Editing an antibody Fv against a glutaredoxin domain

The starting design is an antibody Fv whose heavy chain (HC) and light chain (LC) loops sit across helices, strands and loops of a glutaredoxin domain-containing protein from leotiomyceta.

Target: MSMFKRLSGFFTGPSPEEISAAKTKAEALIKENGVVVFSKSYCPYCASTKRSLNKLGANYVLLELNEIDDGRALQSALQELTYQTTVPNIFIQQKHIGGNSELQDIKDELPQLLRGAGALS

Starting design: VH: QVQLVQSGAEVKKPGSSVKVSCKASGGIRNFYSASWVRQAPGQGLEYLGYINTTFGLTNYNEKFKGRVTITADKSTSTAYMELSSLRSEDTAVYYCARRLKNFGDDGQGKEVWGQGTMVTVSS VL: DVVMTQSPLSLPVTLGQPASISCRSSQSLVDDDGNNKLNWFQQRPGQSPRRLIYKASNRDSGVPDRFSGSGSGTDFTLKISRVEAEDVGVYYCMQDVKSLRTFGQGTKLEIK

Predicted structure:
Amino acid sequence: MSMFKRLSGFFTGPSPEEISAAKTKAEALIKENGVVVFSKSYCPYCASTKRSLNKLGANYVLLELNEIDDGRALQSALQELTYQTTVPNIFIQQKHIGGNSELQDIKDELPQLLRGAGALS
Amino acid sequence: QVQLVQSGAEVKKPGSSVKVSCKASGGIRNFYSASWVRQAPGQGLEYLGYINTTFGLTNYNEKFKGRVTITADKSTSTAYMELSSLRSEDTAVYYCARRLKNFGDDGQGKEVWGQGTMVTVSS
Amino acid sequence: DVVMTQSPLSLPVTLGQPASISCRSSQSLVDDDGNNKLNWFQQRPGQSPRRLIYKASNRDSGVPDRFSGSGSGTDFTLKISRVEAEDVGVYYCMQDVKSLRTFGQGTKLEIK
Repeated sequence: MSMFKRLSGFFTGPSPEEISAAKTKAEALIKENGVVVFSKSYCPYCASTKRSLNKLGANYVLLELNEIDDGRALQSALQELTYQTTVPNIFIQQKHIGGNSELQDIKDELPQLLRGAGALS
Repeated sequence: QVQLVQSGAEVKKPGSSVKVSCKASGGIRNFYSASWVRQAPGQGLEYLGYINTTFGLTNYNEKFKGRVTITADKSTSTAYMELSSLRSEDTAVYYCARRLKNFGDDGQGKEVWGQGTMVTVSS
Repeated sequence: DVVMTQSPLSLPVTLGQPASISCRSSQSLVDDDGNNKLNWFQQRPGQSPRRLIYKASNRDSGVPDRFSGSGSGTDFTLKISRVEAEDVGVYYCMQDVKSLRTFGQGTKLEIK
């Protein structure tokens, strides 16, 4: 179904231009960093991901999409890039992990992956 | 309508190797893992290991002492399990099980099992 | 290795009556987030295993609500509120708190 007109009120979804800019931003973050986590600060699955990474002493880029102006555009851009609509949305070594479930399934291999990503000091 | 189709039954002699395939069909390409489980006649389920197909990372049950090798070919959506130095005790049905990435909110992906492949080891 | 012990190993049940299967682990199945990493599988005669329950108490998609899971730490239970003829098969618990996943011995449910 086509969405409502942009002028119809409280549903201020991001414009195609905003999504395109967010896509460029997301791609740059993923390309330039060993670990990137797109998150929302209230999400318990995001908290789980952060706990797992923090326990291992990982360095990672964290974007709390609910706390930044282009967060909705970024989430839409990530859906275009990955088909994933949810947070956390996790990338390690420029590869899409998925969400928390996928990260937890490789928990025992995470130290090796993080070292390979240059994310352990 | 996602299905995992495994290769056909095999009869092998002791000391040889077997390679079982597990191909995904039905158009969904969000599998991120492939696990292998076997079941000897009249017995329970035994885990062999798995592969994470995003990174090619494997984890094996040490019981098999390097006799098991798990691989994947993303272009054909196929995972493989090879078991070498076969013994009569390796006679079993071998199942593949794969998980899809979870794009919903509940934090657990869907799990799909193949039909099983009977491997019989006899002289 | 995490050892999983099921009881009973054989469970004859009258149609329409409840059934209960116990699973005990040699170590805690609680992960860092407090989730109990315990799964229940059903294997009907001649079929592949099918996951029924994950994280101790969550029903997988398409699983009837007469199946429920409970427990925490090292002690877990699968319950079937009213056994139906289609429930005949072997039930396995499995832990995935470790990459080396391990199964219980199985419980064979039969209609008596």

All structures and binding effects here are computed, not measured. Numbering is sequential along each chain. Binder residues carry HC or LC, and unlabelled residues belong to the target.

HC F55 rests against I92, K95, I97 and L113. HC Y32 and HC R99 engage acidic D105, while HC Y50 and HC N59 hydrogen-bond to E109. LC D32 and LC D33 form salt bridges with basic residues. Each candidate is compared with the working design, the best so far.

What does HC Y32M + HC F103D do?

Prediction: The pair is expected to reduce affinity. Methionine keeps the packing on E102 but lacks the hydroxyl that bonded to D105. Aspartate trades aromatic packing on Y83 and Q84 for a backbone hydrogen bond to T85.

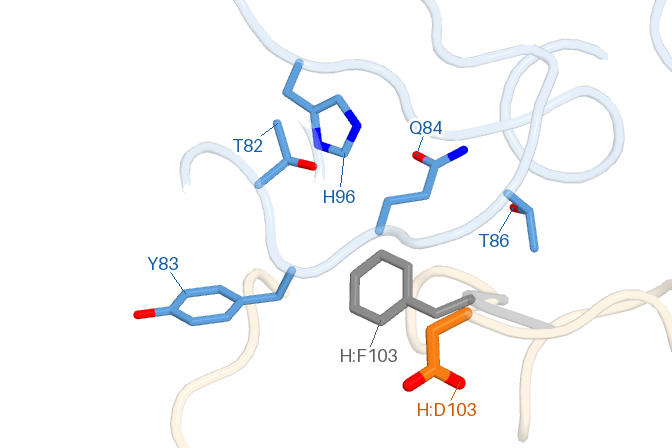
HC F103D near Y83 and Q84, with the old side chain gray, the new one orange and target residues blue. The close-ups each come from a single predicted structure, whose polar contacts are dashed; a bond that most other predictions lack is treated as absent in the text.

How does HC Y32Q + HC D106M fare?

Prediction: Modelled binding is about unchanged. Glutamine loses D105 but bonds to the E102 backbone, while methionine replaces a backbone hydrogen bond to Y45 with packing. Gains and losses may cancel.

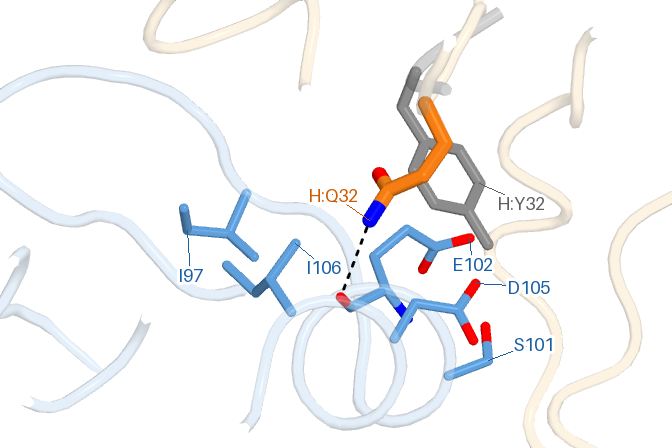
HC Y32Q beside E102 and D105.

What follows from HC R99K + HC F103N?

Prediction: The modelled interface improves. Lysine preserves the D105 salt bridge. Asparagine replaces ring packing with hydrogen bonds to T85 and the backbones of Y83 and T85, suggesting that an amide suits this target loop. Both edits enter the working design.

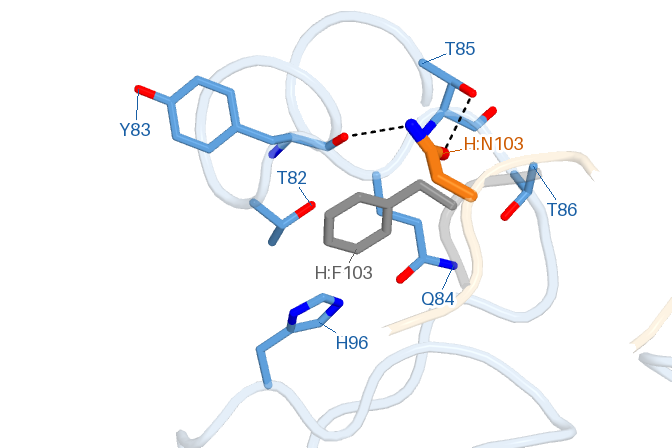
HC F103N beside Y83, Q84 and T85.

What about HC F55M + HC K99Y + LC S99H?

Prediction: This is a much poorer predicted binder. Neutral tyrosine forfeits the D105 salt bridge, methionine loses I92, and histidine keeps only part of the bonding to D108. The pose shifts, and HC Y32 and HC Y50 lose their hydrogen bonds too.

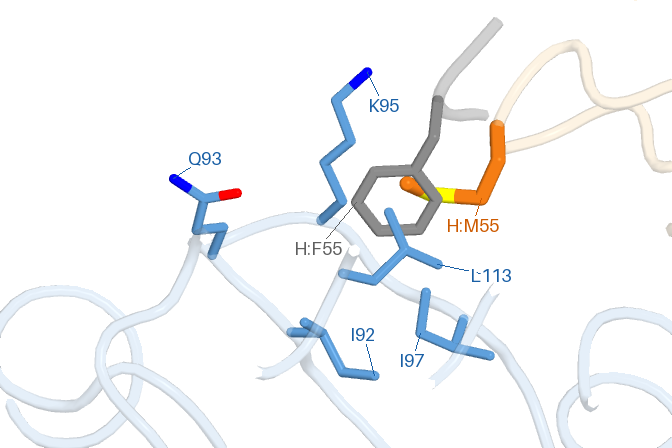
HC F55M among I92, K95, I97 and L113.

How does HC Y32F + HC K99R + HC K101R compare?

Prediction: The combination is expected to hurt. Phenylalanine packs more widely but cannot hydrogen-bond to D105. HC R99 retains the salt bridge, and HC R101 bonds to the H96 and I97 backbones. The missing hydroxyl may matter, though bonds to Y83 and D108 are also lost elsewhere.

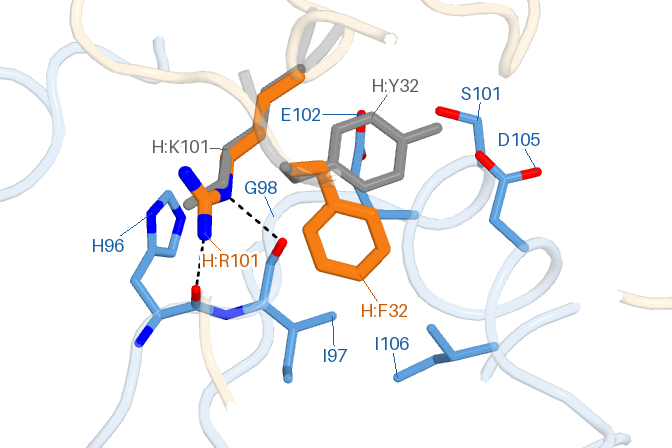
HC Y32F + HC K101R near H96, I97, E102 and D105.

What happens with HC N103S + HC D106A + LC D33W?

Prediction: The modelled interface deteriorates. Tryptophan and alanine both lie against Y45, but the light chain loses its S48 hydrogen bond and its salt bridges to R51 and K55. Serine drops the Y83 bond. The added packing apparently cannot replace these polar contacts.

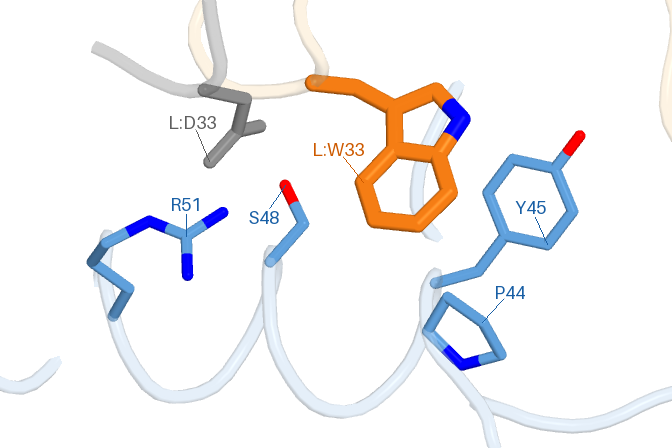
LC D33W near Y45, S48 and R51.

What does HC L57N + HC K101N + HC N102Y bring?

Prediction: The predicted effect is strongly negative. Polar HC N57 gives up leucine's packing on E109 and L113, and the shorter HC N101 no longer bonds to H96. Tyrosine meets G99, but the backbone bond to E102 disappears.

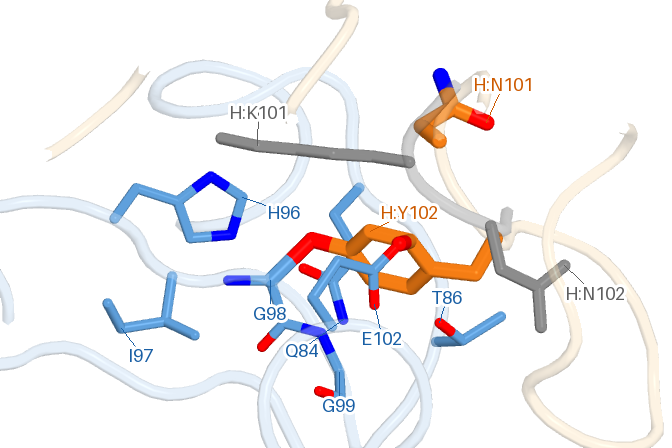
HC K101N + HC N102Y near H96, G99 and E102.

How does HC Y32L + LC V97I fare?

Prediction: This is a poorer predicted binder. Leucine keeps E102 but loses D105, and HC K101 and HC N103 lose bonds to the target backbone. LC position 97 makes no lasting contact either way, so the tyrosine's removal is the likelier cause.

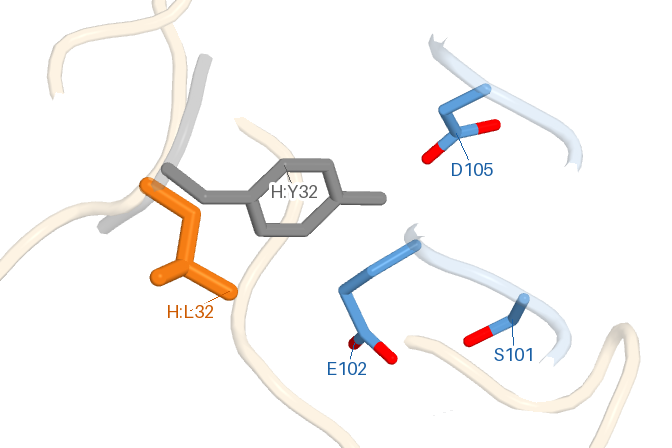
HC Y32L beside E102 and D105.

What about HC S33I + HC N52I + LC V97I?

Prediction: These edits are expected to enhance affinity. HC I33 reaches D105, where serine had no stable contact, and HC I52 extends its position's packing from I106 to E109. Branched nonpolar side chains may cover this helical surface better, outweighing contacts lost at HC F55 and HC N103. LC I97 still has no steady partner. All three are carried forward.

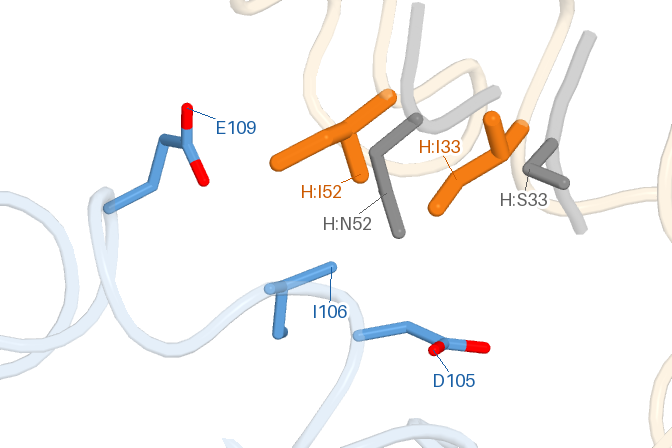
HC S33I + HC N52I near D105, I106 and E109.

What follows from HC G104E + HC Q108D + LC D33N?

Prediction: The predicted effect is neutral. Asparagine exchanges the R51 salt bridge and S48 hydrogen bond for hydrogen bonds to R51 and Q104. Glutamate only grazes T86, and aspartate brings a like charge near D105. The working design stays.

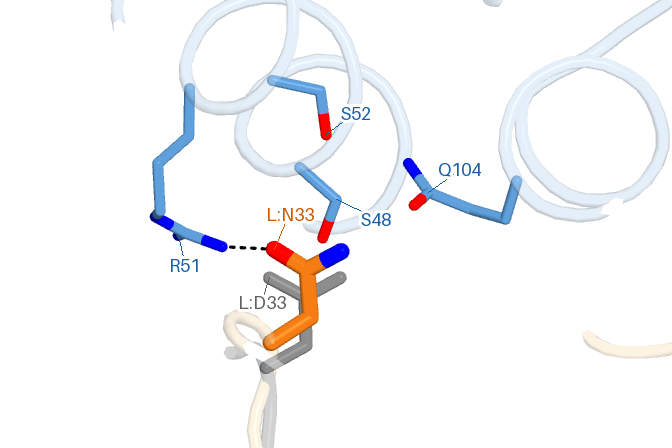
LC D33N among S48, R51 and Q104.

What does HC F55L + HC D105S do?

Prediction: The pair is expected to reduce affinity. The smaller leucine loses Q93, and packing by HC I33, HC T54 and HC K101 thins. HC position 105 only brushes T86 before and after, which points to the missing ring.

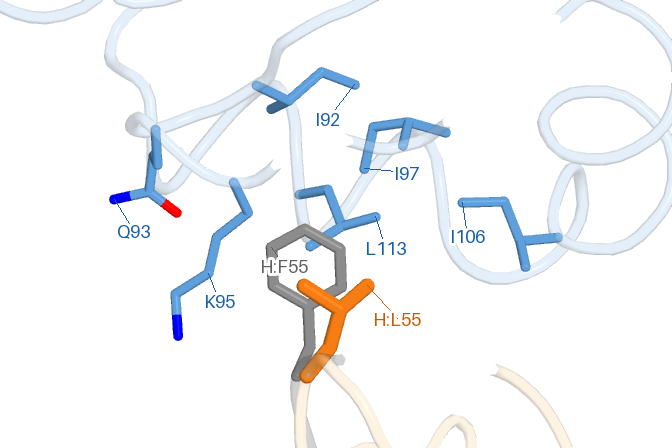
HC F55L among Q93, K95, I97 and L113.

How does HC Y50H + HC L57I + HC Q108D compare?

Prediction: Expected affinity is about the same. Histidine keeps the E109 hydrogen bond with less packing, and isoleucine keeps leucine's partners. Aspartate gains a bond to S101, perhaps offset by repulsion from D105.

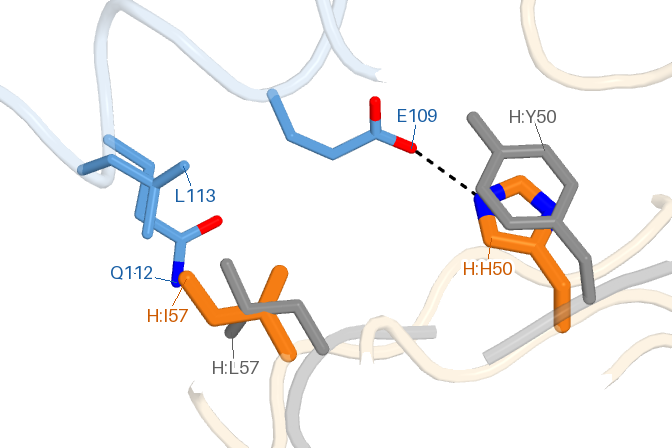
HC Y50H + HC L57I near E109, Q112 and L113.

What happens with HC N59R + HC N102K?

Prediction: The modelled interface holds level. Arginine turns the E109 hydrogen bond into a salt bridge, with no evident benefit. HC position 102 bonds to E102 through its backbone, which lysine also supplies.

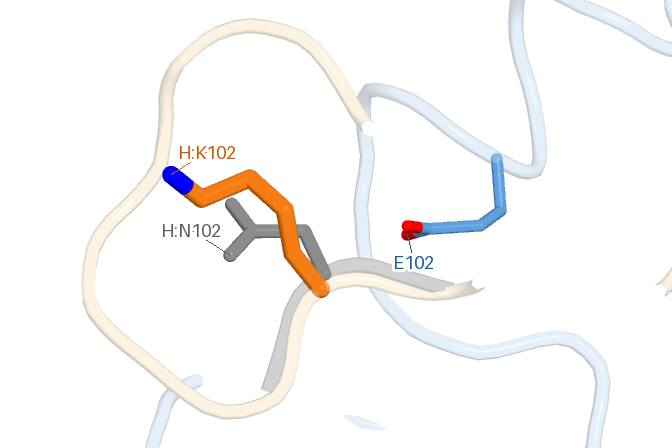
HC N102K beside E102.

What about HC L57I + HC D105S?

Prediction: Predicted binding hardly changes. Isoleucine loses E109 but still covers Q112 and L113, and serine gives up only a glancing contact with T86.

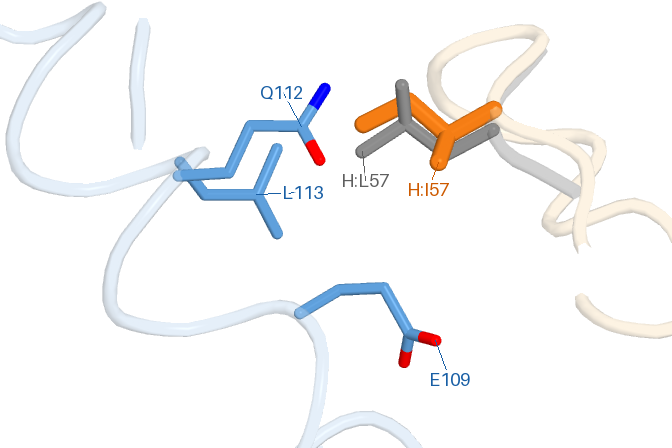
HC L57I near E109, Q112 and L113.

How does HC L57D + HC N59F fare?

Prediction: The predicted effect is negative. Aspartate bonds to Q112 and still meets L113, but puts an acid where leucine lay against acidic E109. Phenylalanine cannot supply asparagine's hydrogen bond to E109. Either could contribute.

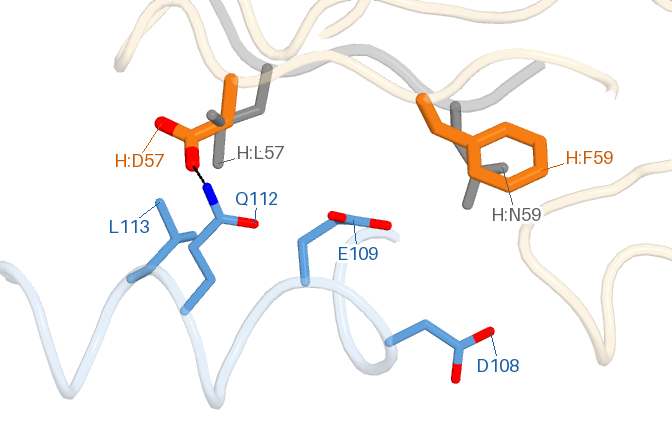
HC L57D + HC N59F near E109, Q112 and L113.

What does HC I52P + HC G107A bring?

Prediction: The pair is expected to hurt. Proline retains the packing on I106 and E109, while alanine loses glycine's backbone bond to S101. Both edits restrict the backbone, which may disturb the loops' fit.

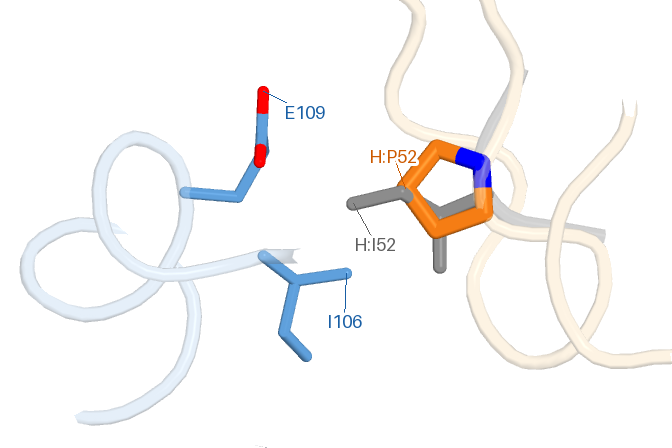
HC I52P beside I106 and E109.

The best design overall carries HC S33I + HC N52I + HC R99K + HC F103N + LC V97I. It is a far better predicted binder than the start, with a confidently modelled interface.

Final design: VH: QVQLVQSGAEVKKPGSSVKVSCKASGGIRNFYIASWVRQAPGQGLEYLGYIITTFGLTNYNEKFKGRVTITADKSTSTAYMELSSLRSEDTAVYYCARKLKNNGDDGQGKEVWGQGTMVTVSS VL: DVVMTQSPLSLPVTLGQPASISCRSSQSLVDDDGNNKLNWFQQRPGQSPRRLIYKASNRDSGVPDRFSGSGSGTDFTLKISRVEAEDVGVYYCMQDIKSLRTFGQGTKLEIK

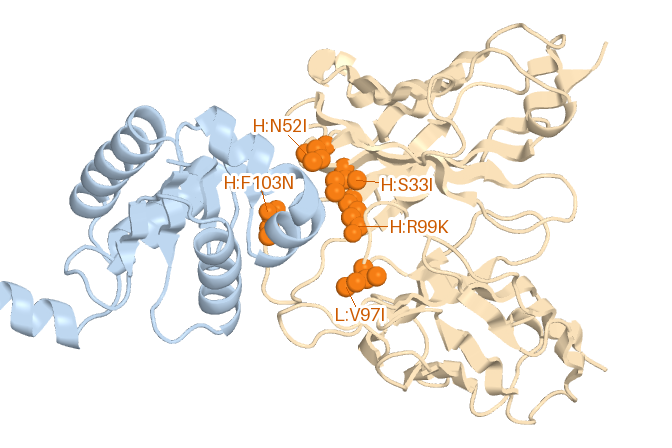
The final complex, with the target pale blue, the binder pale orange and side chains changed from the start as orange spheres.

For this target, the predictions favor combining packing and polar contacts along the acidic helical surface from E102 to E109. That means isoleucines at HC 33 and HC 52, a positive charge at HC 99, and hydrogen-bonding side chains at HC 32, HC 50 and HC 59.

Around that core, they favor phenylalanine at HC 55 against I97 and L113, leucine or isoleucine at HC 57, lysine at HC 101 reaching H96, and asparagine at HC 103 beside T85. Glycine at HC 107 and a small polar partner for R51 at LC 33 also appear worth keeping.

They disfavor purely nonpolar replacements at HC 32, losing the ring at HC 55 or the charge at HC 99, short polar residues at HC 57, proline at HC 52 and a bulky ring at LC 33. Because every candidate combines edits, each of these preferences is an inference.